# Fitting a helical minibinder to a DUF5405 protein

The chemical problem at this site is how to cover a long, greasy surface while accommodating the polar groups around it. The target, a DUF5405 domain-containing protein, presents isoleucines, a methionine, a cysteine and phenylalanines, mostly on helices, with histidine, glutamate and serine nearby. Structures and binding effects here are all computational predictions, with no experimental measurements behind them.

Target sequence: MKIEIGNKYLLTADQFQYIVREKKLIKDGKNAGTETLALVGYYPKISQAIDALIHLDVRLADVQSLQAMAQHINRISLQCEKAFEDFAK

Starting binder sequence: QNSGLSKKDRVEILIALTNDILADLYEKYLKPYESEELREIMEKYEERVAEAAAKLSEEEVENVFWDTIDSLLEFLKKNQ

This is the structural model for those sequences.
């Protein structure tokens, strides 16, 4: 998994977690204009990484898409939990 | 630069999100009932979701997820 969120963020995964990084430009000195990646966080679940991205910049088109997916998945998760809980009782 | 998430990116995120749901449900409700039947249900899911991903179809990913949920609920009904 390697997903660019607008021009600003990179979402990746390793075998343990999801990783959010921010693309930053160096503004001063000899390396001005060079792009770097700054760590935003490590997240054990994709939903936590998505929540972090949403709170970082809610005005990007990518953030609107992430919000819609998160809302849809939250509804699915609640339906599934209720169904399994009722059966397991 | 994309002005929105690509179809491939949306499918990858959707699969990751639905996998988290399945993992949580498995740990909470299914782990005590591990069996060849349960393994076969999860193997079928893995195969079908990979096929849906190759087609870049969010609809098929979600259909496979719900089919799997139905199979898991039927499995629980038989094993309680």
């Amino acid at each position: 998994m390697k997903i660019e969120i607008g021009n600003k963020y990179l979402l990746t995964a390793d075998q343990f977690q999801y990783i959010v990084r921010e693309k930053k430009l160096i503004k001063d000195g000899k390396n001005a204009g060079t792009e770097t990646l700054a760590l935003v966080g490590y997240y054990p679940k994709i939903s936590q990484a998505i929540d972090a991205l949403i709170h970082l910049d809610v005005r990007l088109a990518d953030v609107q898409s992430l919000q819609a997916m998160a809302q849809h998945i939250n509804r699915i998760s609640l339906q599934c939990e209720k169904a399994f809980e009722d059966f397991a009782k | 630069q994309n002005s929105g998430l690509s179809k491939k990116d949306r499918v990858e995120i959707l699969i990751a999100l639905t996998n988290d749901i399945l993992a949580d449900l498995y740990e909470k409700y299914l782990k005590p009932y591990e069996s060849e039947e349960l393994r076969e249900i999860m193997e079928k899911y893995e195969e079908r979701v990979a096929e849906a991903a190759a087609k870049l179809s969010e609809e098929e990913v979600e259909n496979v997820f719900w089919d799997t949920i139905d199979s898991l609920l039927e499995f629980l009904k038989k094993n309680q």

The 80-residue binder meets the target through helix 1, helix 3 and its amino-terminal loop. All mutations are in the binder, and each variant is built on and compared with the current lead, initially the starting design.

## The aromatic patch and its polar rim

Once tyrosine 29 to glutamate and phenylalanine 65 to leucine are made, the predicted interaction is severely undermined. In the lead, Tyr29 of helix 1 hydrogen-bonds to target Glu81 and lies against Phe84, Glu85 and Ala88, while Phe65 of helix 3 covers target Ile76 and Cys80. The variant has no reliable bound arrangement to inspect. Placing an acid near two glutamates could hurt, as could shrinking a hydrophobic contact.

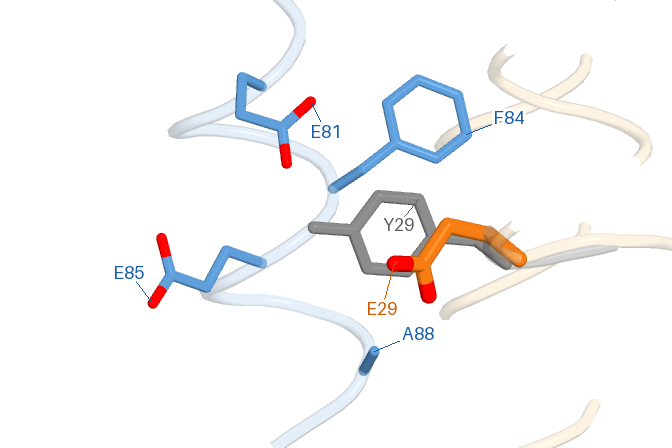
Tyrosine 29 to glutamate, overlaid on the earlier pose near target Glu81, Phe84, Glu85 and Ala88, with the old side chain gray, the new one orange and target residues blue. Only one of the repeated predictions is pictured each time, with dashes for its possible hydrogen bonds; the description keeps to bonds found in a majority of the models.

The variant with leucine 25 to methionine and leucine 76 to lysine loses predicted strength against the current lead. Met25 keeps the leucine's contacts with target Cys80 and Phe84. Lys76, in helix 3, leaves target Phe84 for Phe87, touching it and hydrogen-bonding to its backbone. Elsewhere, binder Leu17 loses target Ile50 and binder Tyr29 loses target Glu85. The new bond may be poor compensation for the lost nonpolar contact, though either mutation could be responsible.

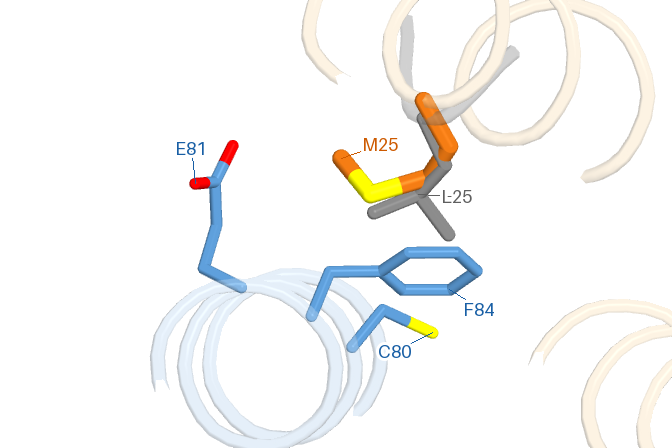
Leucine 25 to methionine beside target Cys80, Glu81 and Phe84.

Swap in glutamate 12 to serine and glutamate 62 to aspartate, and the binder is predicted to end up weaker. Position 12 in helix 1 only grazes the target's amino terminus with either residue. In helix 3, Glu62 hydrogen-bonds to target His72, whereas the shorter Asp62 hardly reaches it in this model. Binder Asp20 gains a bond to target Tyr18, but binder Leu17 and Ile21 shed contacts, suggesting a shift along helix 1.

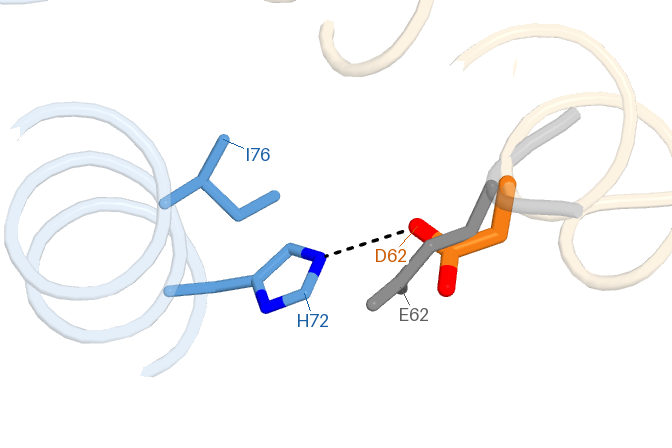
Glutamate 62 to aspartate near target His72 and Ile76.

Changing glutamine 1 to tyrosine and lysine 28 to histidine likely makes the binder neither tighter nor looser. Position 1 has no lasting target contact either way. His28 gives up the salt bridge that Lys28 makes from helix 1 to target Glu81. That ion pair seems to add little, perhaps because water competes for both charges. The starting design remains the lead.

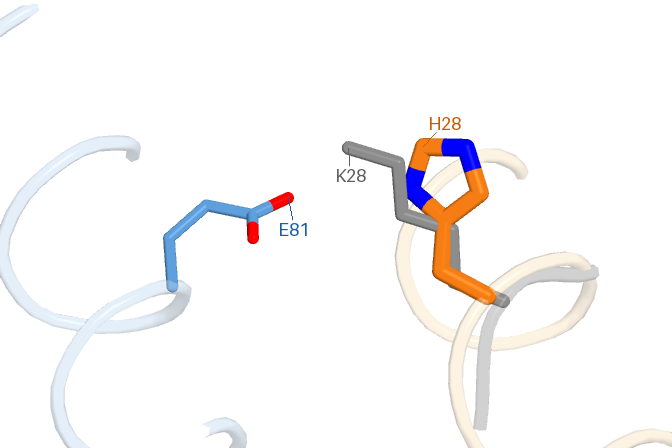
Lysine 28 to histidine next to target Glu81.

## The middle of helix 1

Once alanine 16 to tyrosine and leucine 17 to serine are made, the modelled interaction is preserved at about the lead's level. Ala16 rests on target Ile46, while the tyrosine reaches Met1 and Tyr18 instead. Leu17 touches target Ile46, Ser47, Ile50 and Ile73, of which the serine keeps only Ile73. Binder Tyr29 also loses its bond to target Glu81. The new ring may offset these losses, or the leucine may contribute less than its contacts suggest. Neither mutation is kept.

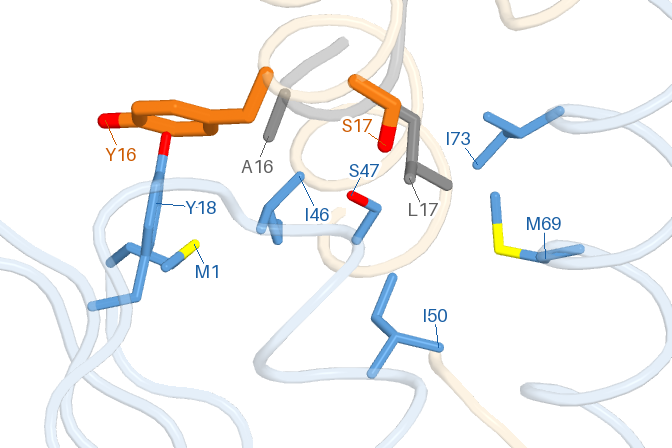
Alanine 16 to tyrosine and leucine 17 to serine among target Met1, Tyr18, Ile46, Ile50 and Ile73.

The variant with aspartate 20 to histidine and leucine 73 to phenylalanine loses a great deal of predicted strength. In the lead, Asp20 hydrogen-bonds to the backbone of target Ile46, and Leu73 of helix 3 fits against target Ala83, Phe84 and Phe87. The variant cannot be placed dependably on the target. Histidine may be a poor substitute for a carboxylate at that backbone, or the added phenyl ring may crowd the aromatic patch.

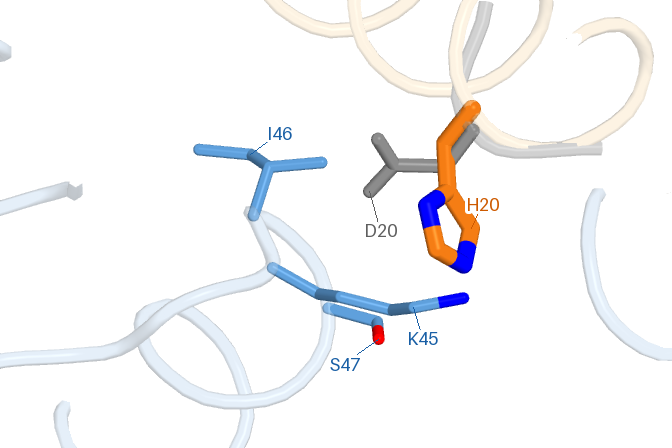
Aspartate 20 to histidine, overlaid on the earlier pose near target Lys45, Ile46 and Ser47.

Swap in leucine 17 to serine and glutamate 62 to aspartate, and the result is a stronger predicted binder. Ser17 again keeps only target Ile73, but this time Asp62 holds the hydrogen bond to target His72, and binder Asp20 gains one to target Tyr18. A smaller residue at 17 may let helix 1 settle differently. Both mutations have appeared with other partners without a gain, so context evidently matters. The pair is carried into the new lead.

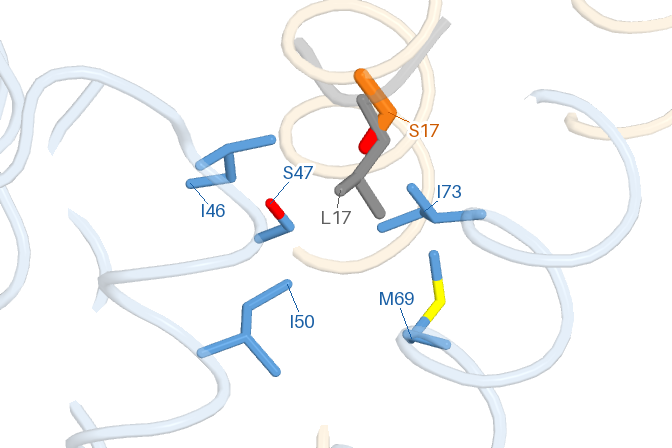
Leucine 17 to serine facing target Ile46, Ser47, Ile50, Met69 and Ile73.

## Helix 3 and the amino-terminal region

Changing tryptophan 66 to leucine and leucine 76 to alanine likely leaves binding about where it is. Trp66 in helix 3 lies across target Ile76, Gln79 and Cys80, and the leucine makes no persistent contact there. Ala76 loses target Phe84 but keeps Phe87. The contacts do not explain why giving up so much surface costs so little. The lead stays as it is.

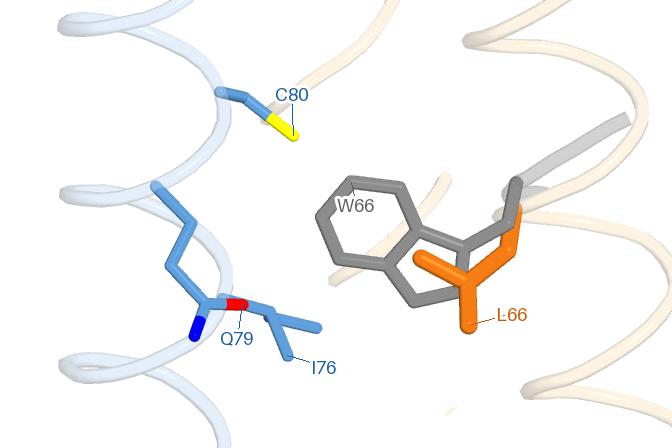
Tryptophan 66 to leucine near target Ile76, Gln79 and Cys80.

Once isoleucine 13 to phenylalanine is made, the computed interaction is essentially preserved. From helix 1, Ile13 touches target Ile3, Ile50 and Met69, and the ring adds Ile5, Leu11, Ile46 and Leu66. Binder Glu12 also gains a bond to the backbone of target Lys2. However, binder Arg10 loses target Met69, and binder Asp62 loses its bond to His72. The pocket seems to accept a larger hydrophobe at a price elsewhere, and the lead keeps Ile13.

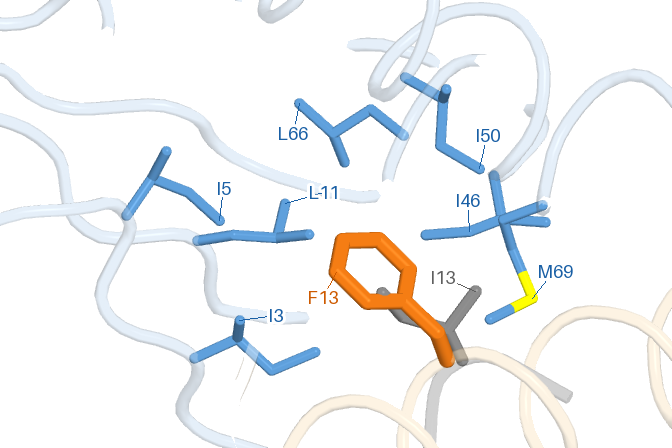
Isoleucine 13 to phenylalanine among target Ile3, Ile5, Leu11, Ile46, Ile50, Leu66 and Met69.

The variant with serine 3 to tryptophan and glycine 4 to valine keeps roughly the predicted strength of the current lead. Both original loop residues only skim the target. Trp3 now lies against target Ile5, Gly6, Asp62 and Leu66, while Val4 just brushes Ser65. The binder's own Asp62 again loses its bond to target His72. That loss, or the cost of ordering a flexible tail, may cancel the added contact. Neither mutation is retained.

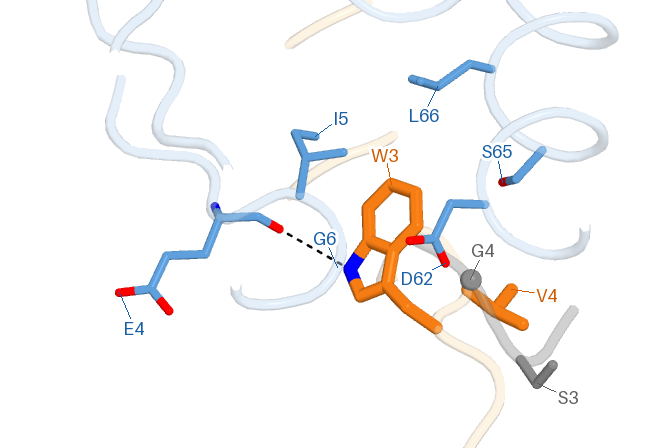
Serine 3 to tryptophan and glycine 4 to valine near target Ile5, Gly6, Asp62, Ser65 and Leu66, with the old binder overlaid on the new pose.

Swap in serine 17 to glycine and leucine 76 to alanine, and the binder is predicted to grip more strongly. Gly17 gives up the serine's contact with target Ile73, making only glancing approaches to it and Ile46. Ala76 retains target Phe87, though both it and binder Ile69 lose Phe84. Meanwhile, binder Asp20 now rests against target Tyr18. Trimming side chains may allow a better seating of the helices, but the credit cannot be divided. Both mutations enter the lead.

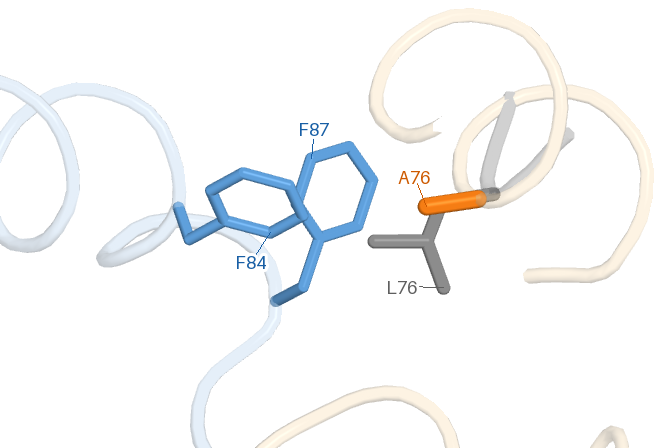
Leucine 76 to alanine beside target Phe84 and Phe87.

## The flanks and center of the binding face

Changing glycine 17 to asparagine and tyrosine 29 to isoleucine likely makes the binder much looser. In the lead, Gly17 sits lightly by target Ile46 and Ile73, while Tyr29 bonds to target Glu81 and contacts Phe84, Phe87 and Ala88. No trustworthy complex emerges for the variant. Asparagine could put an unsatisfied amide among isoleucines, and Ile29 lacks the ring's reach. This is another large loss involving Tyr29, again alongside a second mutation.

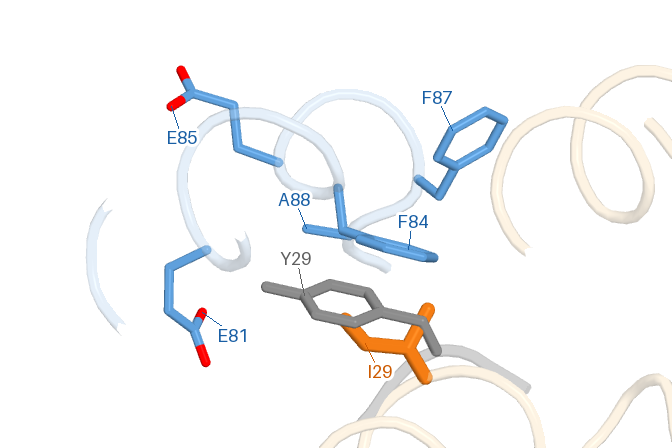
Tyrosine 29 to isoleucine, overlaid on the earlier pose near target Glu81, Phe84, Phe87 and Ala88.

Once leucine 5 to threonine and phenylalanine 65 to tyrosine are made, the modelled interaction is badly undermined. Leu5, in the binder's loop, touches target Ser65 and Leu66 and makes a backbone hydrogen bond to Ser65. Thr5 keeps only the contact with the serine. Tyr65 still meets target Ile76 but loses Cys80. Each mutation introduces a hydroxyl at a largely nonpolar contact, so either may carry a desolvation cost.

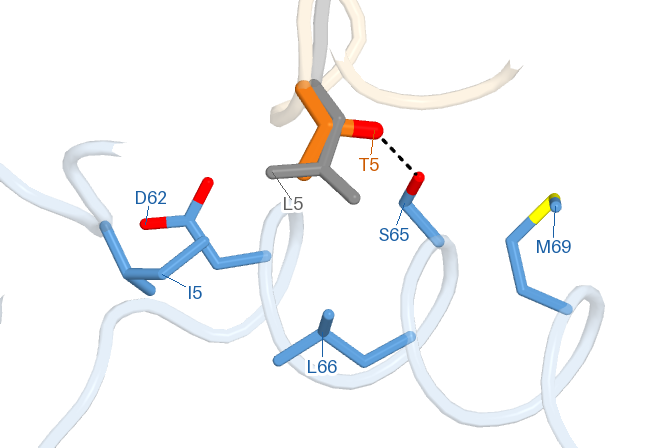
Leucine 5 to threonine near target Ser65, Leu66 and Met69.

The leucine 30 to glutamine variant gains predicted strength over the current lead. Both side chains, on helix 1, make only marginal contact with target Phe84, and binder Tyr29 actually loses its hydrogen bond to target Glu81. This mutation earns the credit alone, but the contacts do not say why. A polar residue may simply suit this edge better. Gln30 is carried forward.

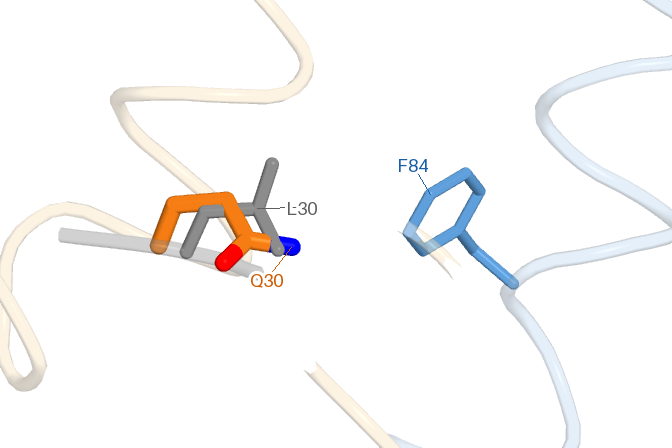
Leucine 30 to glutamine near target Phe84.

Swap in leucine 5 to glutamate and aspartate 62 to lysine, and the binder is expected to be far weaker. In the lead, Leu5 covers target Ser65 and Leu66, and binder Asp62 bonds to target His72. The variant's position on the target is too uncertain to read contacts from. Glu5 would bring charge to a hydrophobic spot, and Lys62 cannot accept a hydrogen bond as a carboxylate does. Since earlier variants lose that bond harmlessly, its absence alone seems an insufficient explanation.

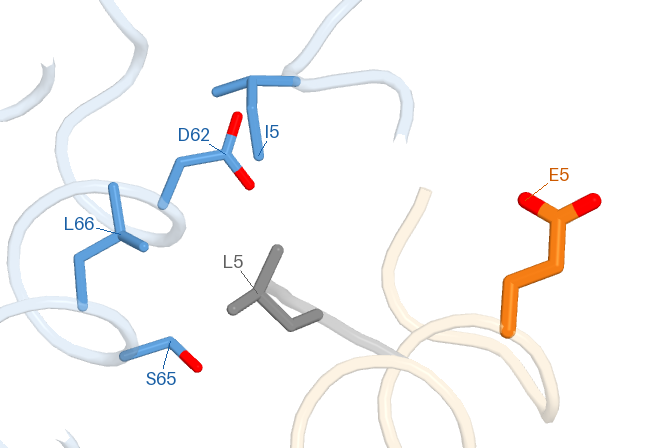
Leucine 5 to glutamate, overlaid on the earlier pose near target Asp62, Ser65 and Leu66.

Changing alanine 16 to valine likely makes the binder far looser. Ala16 nestles against target Tyr18 and Ile46, and with valine no convincing binding mode is found. Size alone is a doubtful explanation, since tyrosine is tolerated here alongside Ser17. Valine branches close to the backbone, which may crowd this contact or destabilize a helix that now has glycine next door. The lead keeps Ala16.

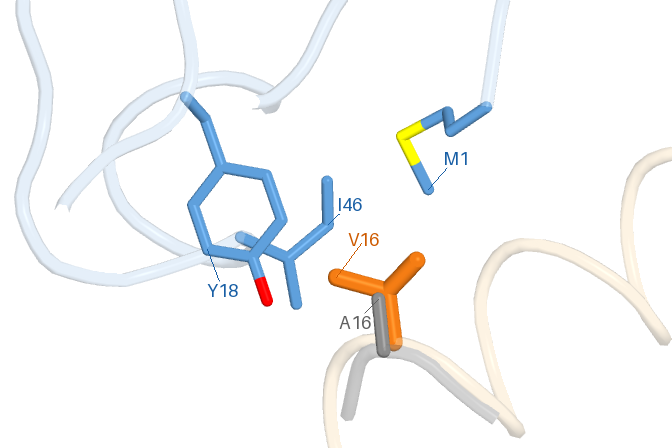
Alanine 16 to valine, overlaid on the earlier pose near target Met1, Tyr18 and Ile46.

## The assembled interface

The best design overall carries leucine 17 to glycine, leucine 30 to glutamine, glutamate 62 to aspartate and leucine 76 to alanine. It is predicted to bind far better than the start, with a confidently modelled interface.

Final binder sequence: QNSGLSKKDRVEILIAGTNDILADLYEKYQKPYESEELREIMEKYEERVAEAAAKLSEEEVDNVFWDTIDSLLEFAKKNQ

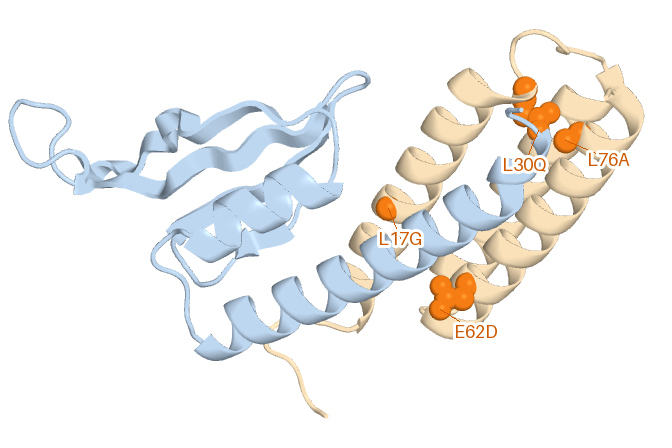
The whole final complex, with the target pale blue, the binder pale orange and side chains that differ from the start as orange spheres.

## What this target wants from a binder

The predictions favor a continuous nonpolar face. Binder Leu5 and Ile13 cover the region of target Ile3, Leu66 and Met69. Binder Ile21, Leu25 and Phe65 meet the stretch around target Ile76 and Cys80, and binder Tyr29 and Leu73 cover the area of target Phe84. Leucine at 5 and 73, tyrosine at 29 and phenylalanine at 65 look worth keeping, although the evidence comes from paired mutations.

The favored design has small residues at binder positions 16, 17 and 76, and glutamine at 30. Its polar contacts include binder Asp20 with target Tyr18 and the Ile46 backbone, binder Asp24 with target Lys45, and binder Asp62 with target His72. Bonds to target Glu81 appear dispensable.

The models argue against valine at 16 beside Gly17 and, less directly, against new charges or hydroxyls at binder positions 5 and 65 and a charge at 29. Extra aromatic bulk at 3 or 13 brings no predicted gain, so fit seems to matter more here than the amount of surface touched.